# Fitting a nanobody to a helical face of a TolC family protein

A helical surface that mixes hydrocarbon side chains with amides and charges poses a difficult chemical problem. A binder gains by covering the nonpolar groups, but pays for each polar group that it takes from water and leaves without a partner. Here the surface belonged to a TolC family protein from a Rhodospirillales bacterium, possibly a single domain of it, and the binder was a nanobody of 122 residues. All the structures and binding effects described were computed, and none was measured.

Target sequence: MEEATRNAWEQLKTAKNNAELLGNQANIAAEFLEFARKERTLGRRSLLDVLSGETALINSSSDAASAEIDVAIAVFTLLDAMGELDEAALTRKADMQ

Starting nanobody: QVQLVESGGGLVQPGGSLRLSCAASGFTTDDYSMGWYRQAPGKQRELVARFFRSGSTNYADSVKGRFTISGDNAKNTVYLQMNSLKPEDTAVYYCNAILLDFGPPVDFDQYWGQGTQVTVSS

The two are predicted to dock like this:
């Protein structure tokens, strides 16, 4: 009963940390792409490197978005676990009657 | 081998200043960024500031206006100037480097320093 609530709380902490790390990775990919594009205009970087940077940004942005969804799921899981705790407490009172 | 060497941590009074340094070696590419993270007891590690070779910077909201990250690209070194320090800034500060490998598949290689303690206390 309280184990499920504690597990949900740990899941939320992990999800938030992961979302921050992946959001930072997406931001970093965007900065690398900006730099690669500038170097391309100066003739110092291949088109392949720019296209690879665009792929990195797309993938990291998708991962960051998925991580934010995981945060939302973890919030709902915690709220549900808290509701099950309340239900169990009400059931114990009924059984005592 | 990528190696990160941090320095500059210590004990300081509220309102004081510290300057952290992180020197990197062993980079295999110019496609990298460096930054600082911190972790207080019982809390998750958080980004403090990041410096990009483009000259761009990124800061956590809690440190904007008080902390400044800067870099010396010729030495692969970043600095974190921390002013107006508060007790809430007490944490282990970690240097981080991220290298972008453009090879197939595109990948990010992360490296971390050992951390340096910053303590802000009366």
């Amino acid at each position: 009963m309280e184990e499920a609530t504690r597990n949900a709380w740990e899941q939320l902490k992990t999800a938030k940390n992961n979302a921050e790390l992946l959001g930072n990775q997406a931001n970093i990919a965007a900065e690398f792409l900006e730099f690669a594009r500038k170097e391309r205009t100066l003739g110092r970087r291949s088109l392949l490197d720019v296209l690879s940077g665009e792929t990195a940004l797309i993938n990291s942005s998708s991962d960051a978005a998925s991580a934010e969804i995981d945060v939302a799921i973890a919030v709902f899981t915690l709220l549900d676990a808290m509701g099950e705790l309340d239900e169990a407490a009400l059931t114990r009172k009924a059984d005592m009657q | 081998q990528v190696q990160l060497v941090e320095s500059g941590g210590g004990l300081v009074q509220p309102g004081g200043s510290l300057r952290l340094s992180c020197a990197a070696s062993g980079f295999t590419t110019d496609d990298y960024s460096m930054g600082w993270y911190r972790q207080a007891p019982g809390k998750q590690r958080e980004l403090v500031a990041r410096f990009f070779r483009s000259g761009s910077t990124n800061y956590a909201d809690s440190v904007k206006g008080r902390f400044t990250i800067s870099g010396d690209n010729a030495k692969n070194t970043v600095y974190l100037q921390m002013n107006s320090l508060k007790p809430e800034d007490t944490a282990v500060y970690y240097c981080n480097a991220i290298l972008l490998d453009f090879g197939p598949p595109v990948d990010f290689d992360q490296y971390w320093g050992q951390g340096t303690q910053v303590t802000v206390s009366s």

Residues are numbered sequentially along each chain, not by an antibody scheme. Target residues are always identified as such, and all others belong to the nanobody. Each variant was made from the best design so far and compared with it.

## 1. p.Asp31Glu, p.Ser33Val and p.Phe52Lys

In CDR1, Asp31 formed a salt bridge with target Arg45 while lying near the like charge of target Glu39, and Ser33 grazed target Phe32. In CDR2, Phe52 rested on target Ile28 and Glu31.

Mutating all three was predicted to destabilize the complex severely, and the starting design was retained. No reliable pose emerged. Exchanging an aromatic ring for a flexible, charged chain beside an isoleucine may have been costly, although the other mutations could have contributed.

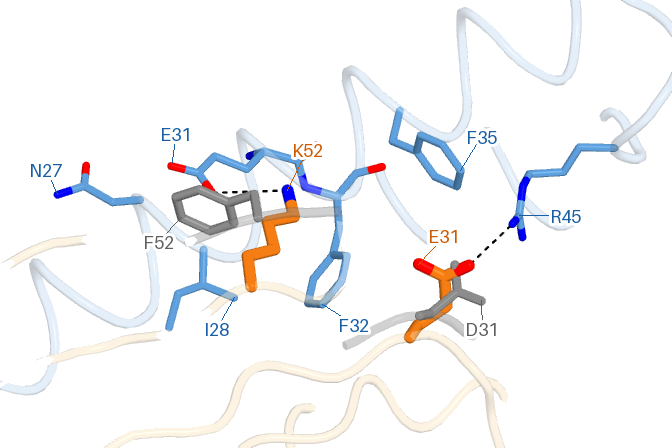
The p.Phe52Lys and p.Asp31Glu sites near target Ile28, Glu31, Phe32 and Arg45, with old side chains gray, new ones orange and target residues blue. These views use one predicted model apiece and draw its polar contacts as dashes; the discussion ignores those that don't recur across predictions.

## 2. p.Val106Pro and p.Gln110Asn

Both positions lay in CDR3, where Val106 packed against target Ser52 and Ala56, and Gln110 only brushed target Gln25.

The modelled interface improved, and both mutations were carried forward. Pro106 kept the valine's contacts and added target Thr55, while Asn110 made no lasting contact. Proline restricts the backbone and offers a compact nonpolar ring, which may have suited these small helical residues.

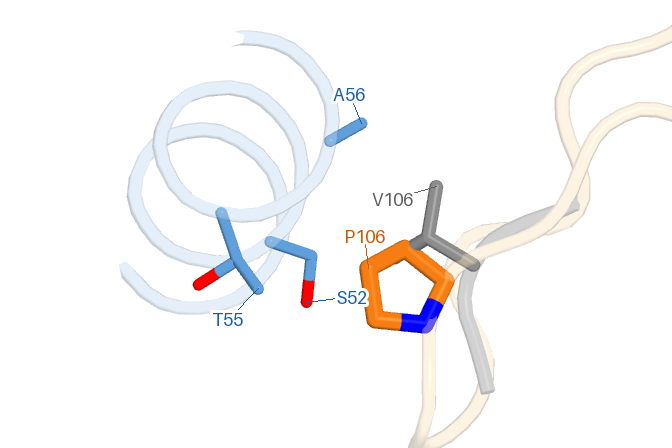
The p.Val106Pro mutation beside target Ser52, Thr55 and Ala56.

## 3. p.Arg53Ser, p.Phe102Trp and p.Asp109Gly

Arg53 in CDR2 lay on target Phe35 and paired with target Glu39, close to the like charge of target Arg45. Phe102 in CDR3 packed against target Arg45, Asp49, Ser52 and Gly53, with a backbone hydrogen bond to that serine. Asp109 had no stable partner.

This variant was predicted to bind worse and was discarded. Neither Ser53 nor Gly109 engaged the target, although Ser54 now touched target Phe35. Trp102 kept the backbone bond but traded target Arg45 for target Phe32 and Ala36. Losing the arginine's packing and charge pairing was a plausible cause, as was the bulkier ring.

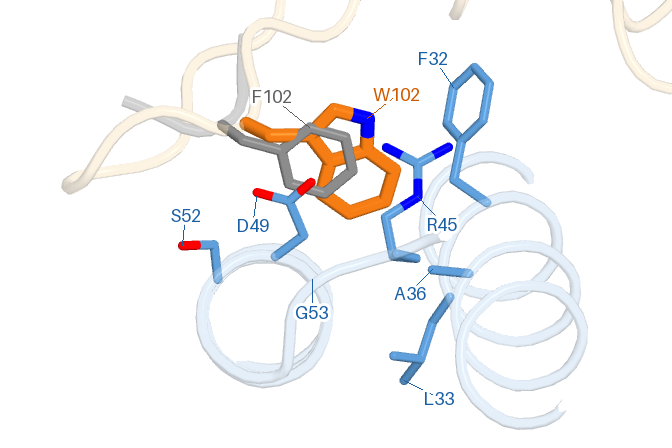
The p.Phe102Trp mutation among target Phe32, Ala36, Arg45, Asp49, Ser52 and Gly53.

## 4. p.Tyr32Leu and p.Phe102Asn

Tyr32 in CDR1 made only glancing contact with target Phe32, whereas Phe102 covered the patch around target Gly53.

The calculation strongly disfavored the pair, which was dropped. The variant could not be placed with confidence. Glycine leaves a flat opening on a helix that a ring can cover, and a small, polar asparagine probably could not do the same.

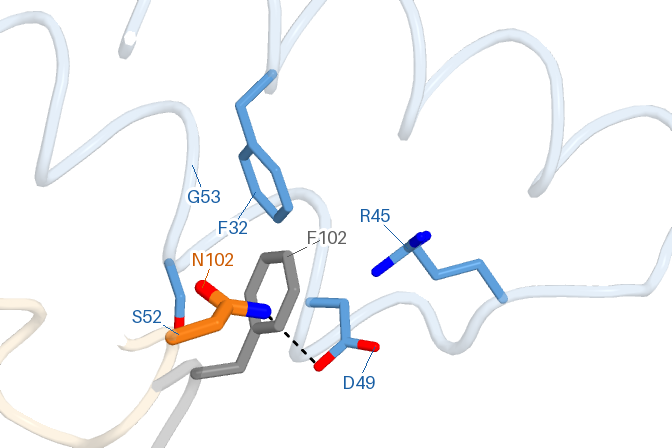
The p.Phe102Asn mutation with target Arg45, Asp49, Ser52 and Gly53.

## 5. p.Ser33Tyr and p.Arg50Ile

Ser33 sat just within reach of target Phe32, and Arg50 in CDR2 leaned on target Ile28.

Together these mutations were predicted to be deleterious, so neither was kept. The pose was too uncertain for contacts to be assigned. A tyrosine may have needed more room than the serine's position offered, but its effect could not be separated from that of Ile50.

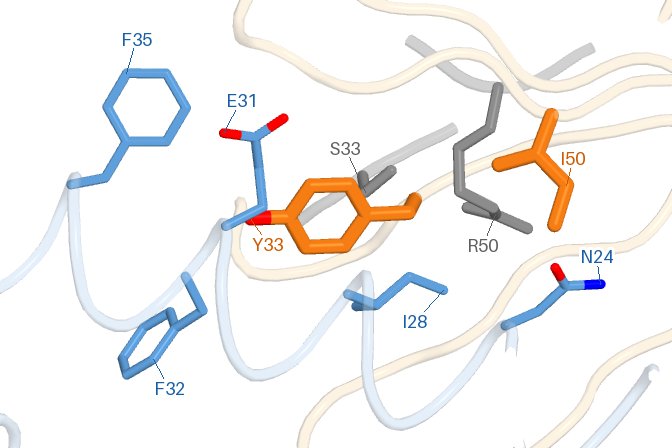
The p.Ser33Tyr and p.Arg50Ile mutations near target Asn24, Ile28 and Phe32.

## 6. p.Phe52Tyr and p.Asp107Arg

Phe52 packed against target Ile28 and Glu31, while Asp107 in CDR3 had no persistent contact.

The variant was predicted to bind better and became the best design so far. Tyr52 kept the same packing partners, and Arg107 remained free of the target, so the contacts did not explain the gain. A hydroxyl near polar target groups might have helped, as might the charge reversal facing an acidic protein.

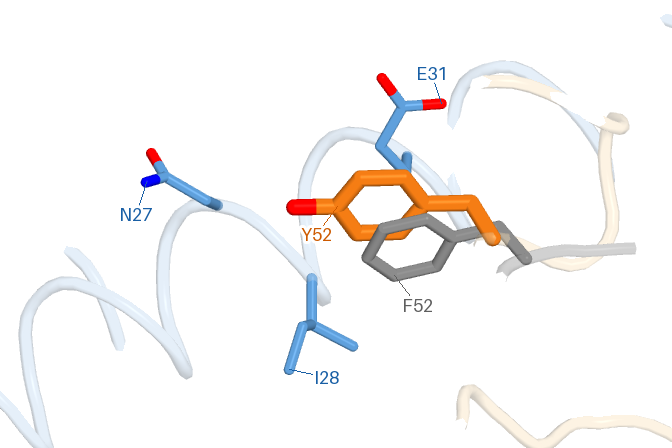
The p.Phe52Tyr mutation against target Asn27, Ile28 and Glu31.

## 7. p.Ser54Asp and p.Ile98Phe

Ser54 in CDR2 was hydrogen-bonded to target Glu31, and Ile98 in CDR3 packed against target Ile28.

A large deterioration of the modelled interface followed, and the variant was rejected. It had no dependable pose. Aspartate would replace a hydrogen-bond donor with a negative charge beside a carboxylate, and Phe98 may also have crowded target Ile28.

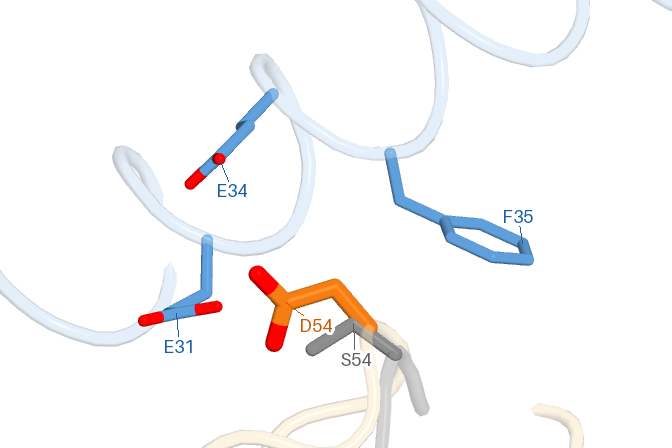
The p.Ser54Asp mutation near target Glu31, Glu34 and Phe35, with the variant laid onto the earlier design's pose.

## 8. p.Pro106Val and p.Asn110Gln

These mutations restored the starting residues. Pro106 now lay against target Thr55 and Ala56, and Asn110 had no steady partner.

The reversal was predicted to destabilize the complex, so proline and asparagine stayed. Val106 touched only target Ala56, and Gln110 skimmed target Leu21. Phe108 gained target Ser60, but Phe102 lost its backbone bond and its packing on target Arg45 and Gly53. This suggested that the original pair of mutations helped seat the wider loop.

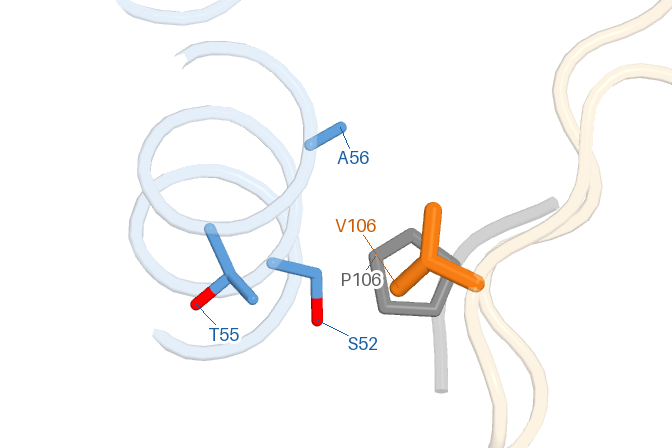
The p.Pro106Val mutation facing target Ser52, Thr55 and Ala56.

## 9. p.Tyr52Trp and p.Phe108Thr

Tyr52 covered target Ile28 and Glu31, and Phe108 in CDR3 rested on target Gln25 and Ala29.

This combination was disfavored by the calculation and set aside. The nanobody shifted, placing Trp52 on target Asn24, Asn27 and Ile28, and Thr108 on target Ile28. New packing appeared at Leu47 and Leu100, but the salt bridge from Asp31 to target Arg45 broke. Enlarging one ring while removing another apparently led to a poorer fit.

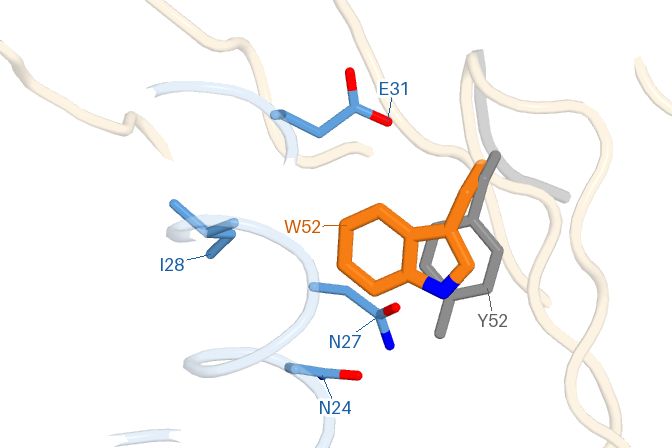
The p.Tyr52Trp mutation near target Asn24, Asn27, Ile28 and Glu31, with the old binder laid onto the new pose.

## 10. p.Tyr52Thr, p.Phe102Trp and p.Pro106Val

Tyr52 lay over target Ile28 and Glu31, Phe102 over the patch around target Gly53, and Pro106 against target Thr55 and Ala56.

Much worse binding was predicted, and none of the mutations was retained. Thr52 kept only target Glu31, and Val106 touched target Ser52 and Ala56. Trp102 again exchanged target Arg45 for target Phe32, this time losing the backbone bond too. Although some framework contacts appeared, several modest misfits may have added up.

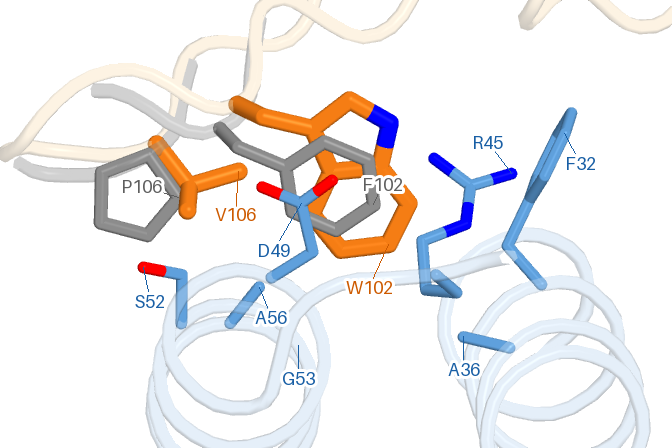
The p.Phe102Trp and p.Pro106Val mutations with target Phe32, Arg45, Asp49, Ser52, Gly53 and Ala56.

## 11. p.Ser33Gly and p.Arg50Pro

Ser33 lightly touched target Ile28 and Phe32, and Arg50 packed against target Ile28.

The pair was predicted to be neutral and was not adopted. Gly33 kept the faint contacts, while Pro50 merely grazed target Asn24. Tyr52 gained hydrogen bonds to target Asn24 and Asn27, as framework Tyr37 lost its bond to the former. Removing the long arginine may have let the tyrosine settle, offsetting the lost packing.

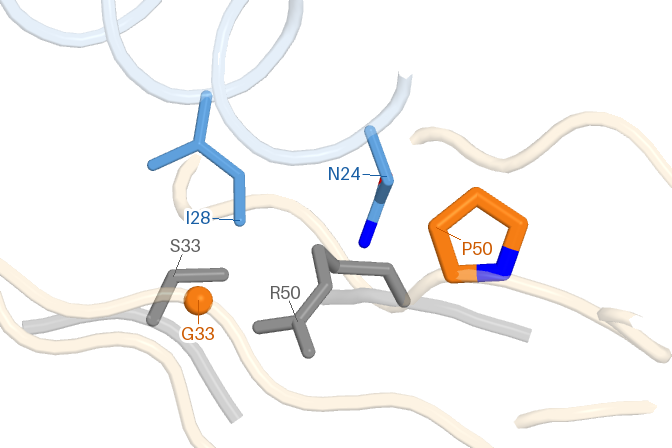
The p.Arg50Pro and p.Ser33Gly mutations beside target Asn24 and Ile28.

## 12. p.Asp31Arg and p.Pro106Ala

Asp31 touched target Phe32 and paired with target Arg45, near target Glu39. Pro106 packed against target Thr55 and Ala56.

The modelled interface was essentially unchanged in quality, and the best design so far stood. Arg31 still touched target Phe32, and neighboring Asp30 took over the salt bridge. Ala106 lost contact, Arg53 lost its charge pairing and Phe102 lost its backbone bond. New packing, of Leu100 on target Ala56 and Phe102 on target Phe32, perhaps compensated.

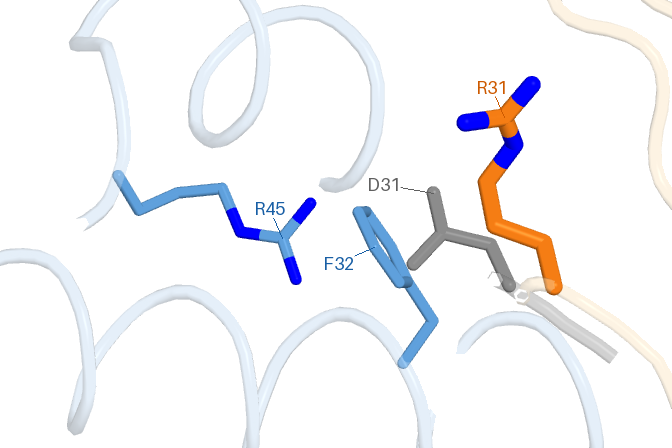
The p.Asp31Arg mutation near target Phe32 and Arg45.

## 13. p.Leu100Tyr, p.Pro106Asp and p.Phe108Ile

All three positions supplied nonpolar CDR3 packing: Leu100 on target Phe32, Pro106 on target Thr55 and Ala56, and Phe108 on target Gln25 and Ala29.

The mutations were predicted to be highly deleterious and were abandoned. No credible pose was found. Adding bulk, introducing a charge and removing a ring probably disrupted the loop's fit, though no single cause could be identified.

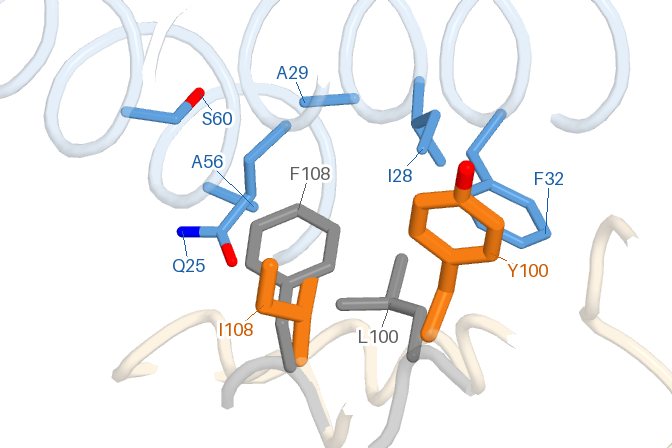
The p.Phe108Ile and p.Leu100Tyr mutations near target Gln25, Ala29 and Phe32, with the variant laid onto the earlier design's pose.

## 14. p.Tyr52His and p.Ser54Asp

Both residues contacted target Glu31, Ser54 through a hydrogen bond and Tyr52 through packing that extended to target Ile28.

This variant was predicted to bind far worse and was not pursued. Its placement was unreliable. A second large loss with Asp54 was consistent with repulsion from target Glu31, although the smaller, more polar His52 may have shared the responsibility.

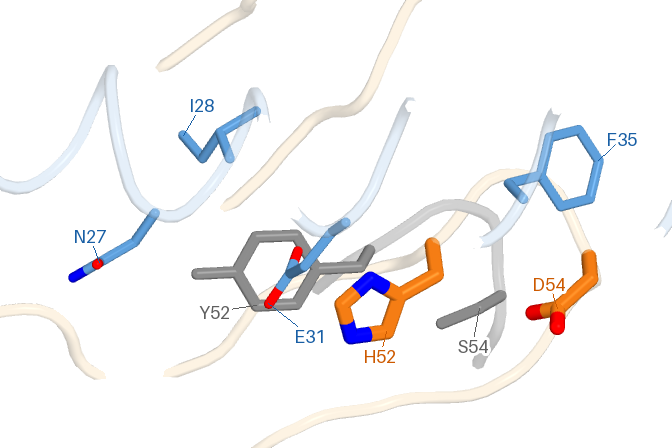
The p.Tyr52His and p.Ser54Asp mutations near target Asn27, Ile28, Glu31 and Phe35.

## 15. p.Arg53Ile and p.Asn110Met

Arg53 combined packing on target Phe35 with a salt bridge to target Glu39. Asn110 made no regular contact.

The modelled interface deteriorated sharply, and both mutations were discarded. Ile53 packed against target Phe32 and Phe35 but could not pair with the glutamate, and Met110 just reached target Gln25. Phe102 also lost target Arg45 and Gly53. Nonpolar contact alone seemed a poor substitute for arginine's combination of reach and charge.

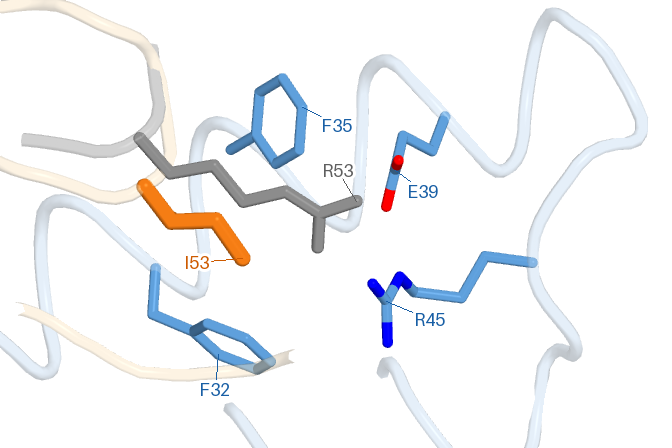
The p.Arg53Ile mutation among target Phe32, Phe35, Glu39 and Arg45.

## 16. p.Tyr32His, p.Arg50His and p.Leu100Ile

Tyr32 grazed target Phe32, Leu100 packed against that same ring, and Arg50 lay on target Ile28.

These mutations were predicted to stabilize the complex, and all were carried forward. His32 and Ile100 kept their predecessors' contacts, while His50 packed against both target Asn24 and Ile28. Tyr52 gained hydrogen bonds to target Asn24 and Asn27, although Tyr37 lost its own to the former, and the backbone of framework Arg45 bonded to target Asn17. Like proline, histidine may have made room for Tyr52, but without sacrificing packing. Its contribution was not isolated.

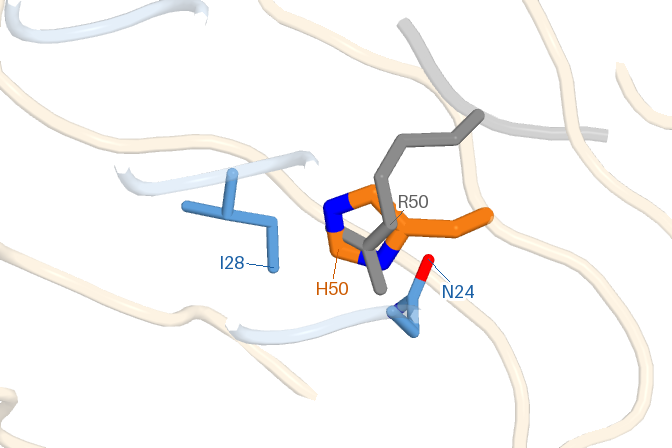
The p.Arg50His mutation against target Asn24 and Ile28.

## 17. p.Ser33Thr and p.Tyr59Asp

Ser33 lay at the edge of contact with target Ile28 and Phe32, and Tyr59 in CDR2 had no consistent partner.

The calculation disfavored this variant, leaving the best design so far in place. Thr33 packed against target Ile28, and Asp59 stayed out of contact. Tyr37 lost its packing on target Leu21, and the hydrogen bonds from Tyr52 to target Asn24 and from Arg45 to target Asn17 disappeared. The extra methyl group may have nudged the surfaces apart, though Asp59 could have acted indirectly.

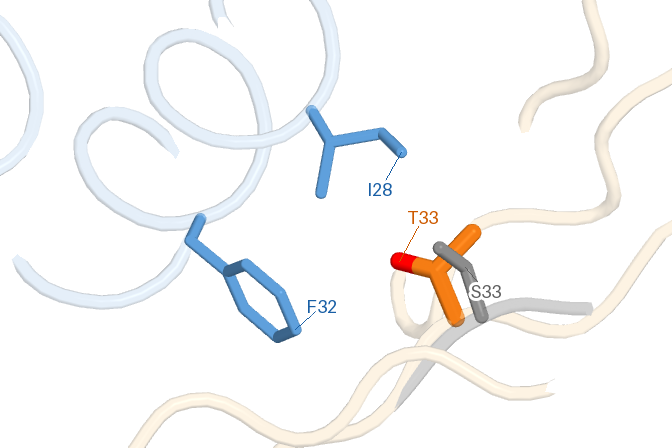
The p.Ser33Thr mutation near target Ile28 and Phe32.

## The final design

Variant 16 was the best overall, combining p.Tyr32His, p.Arg50His, p.Phe52Tyr, p.Leu100Ile, p.Val106Pro, p.Asp107Arg and p.Gln110Asn. It was predicted to bind far better than the starting nanobody, with moderate confidence in the modelled interface.

Final sequence: QVQLVESGGGLVQPGGSLRLSCAASGFTTDDHSMGWYRQAPGKQRELVAHFYRSGSTNYADSVKGRFTISGDNAKNTVYLQMNSLKPEDTAVYYCNAILIDFGPPPRFDNYWGQGTQVTVSS

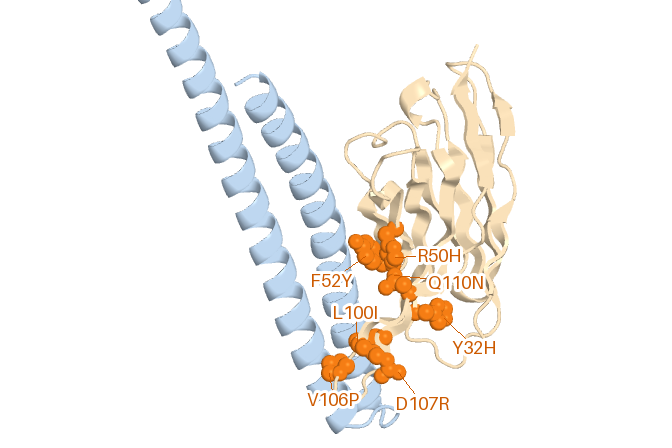
The whole final complex, with the target pale blue, the nanobody pale orange and side chains that differ from the start as orange spheres.

## What the predictions favor for this target

The predictions favored close nonpolar packing bordered by matched polar groups. His50, Tyr52 and Ile98 covered target Ile28, with Tyr52 also hydrogen-bonding to target Asn24 and Asn27. CDR3 supplied an aliphatic residue at 100 for target Phe32, phenylalanines at 102 and 108 over target Gly53 and Ala29, and a compact proline at 106. Framework Tyr37, Gln44, Arg45 and Leu47 extended the interface along the helix from target Thr14 to Asn24.

Among the polar positions, the calculation preferred a small hydrogen-bond donor at 54 for target Glu31 and arginine at 53 for target Phe35 and Glu39. Asp31 paired with target Arg45, although a neighboring aspartate could take its place.

Features to avoid were a negative charge at 54, anything larger than serine at 33, loss of Arg53, replacement of either CDR3 phenylalanine, and residues other than tyrosine or phenylalanine at 52. Because every variant combined mutations, these preferences remain inferences about individual positions.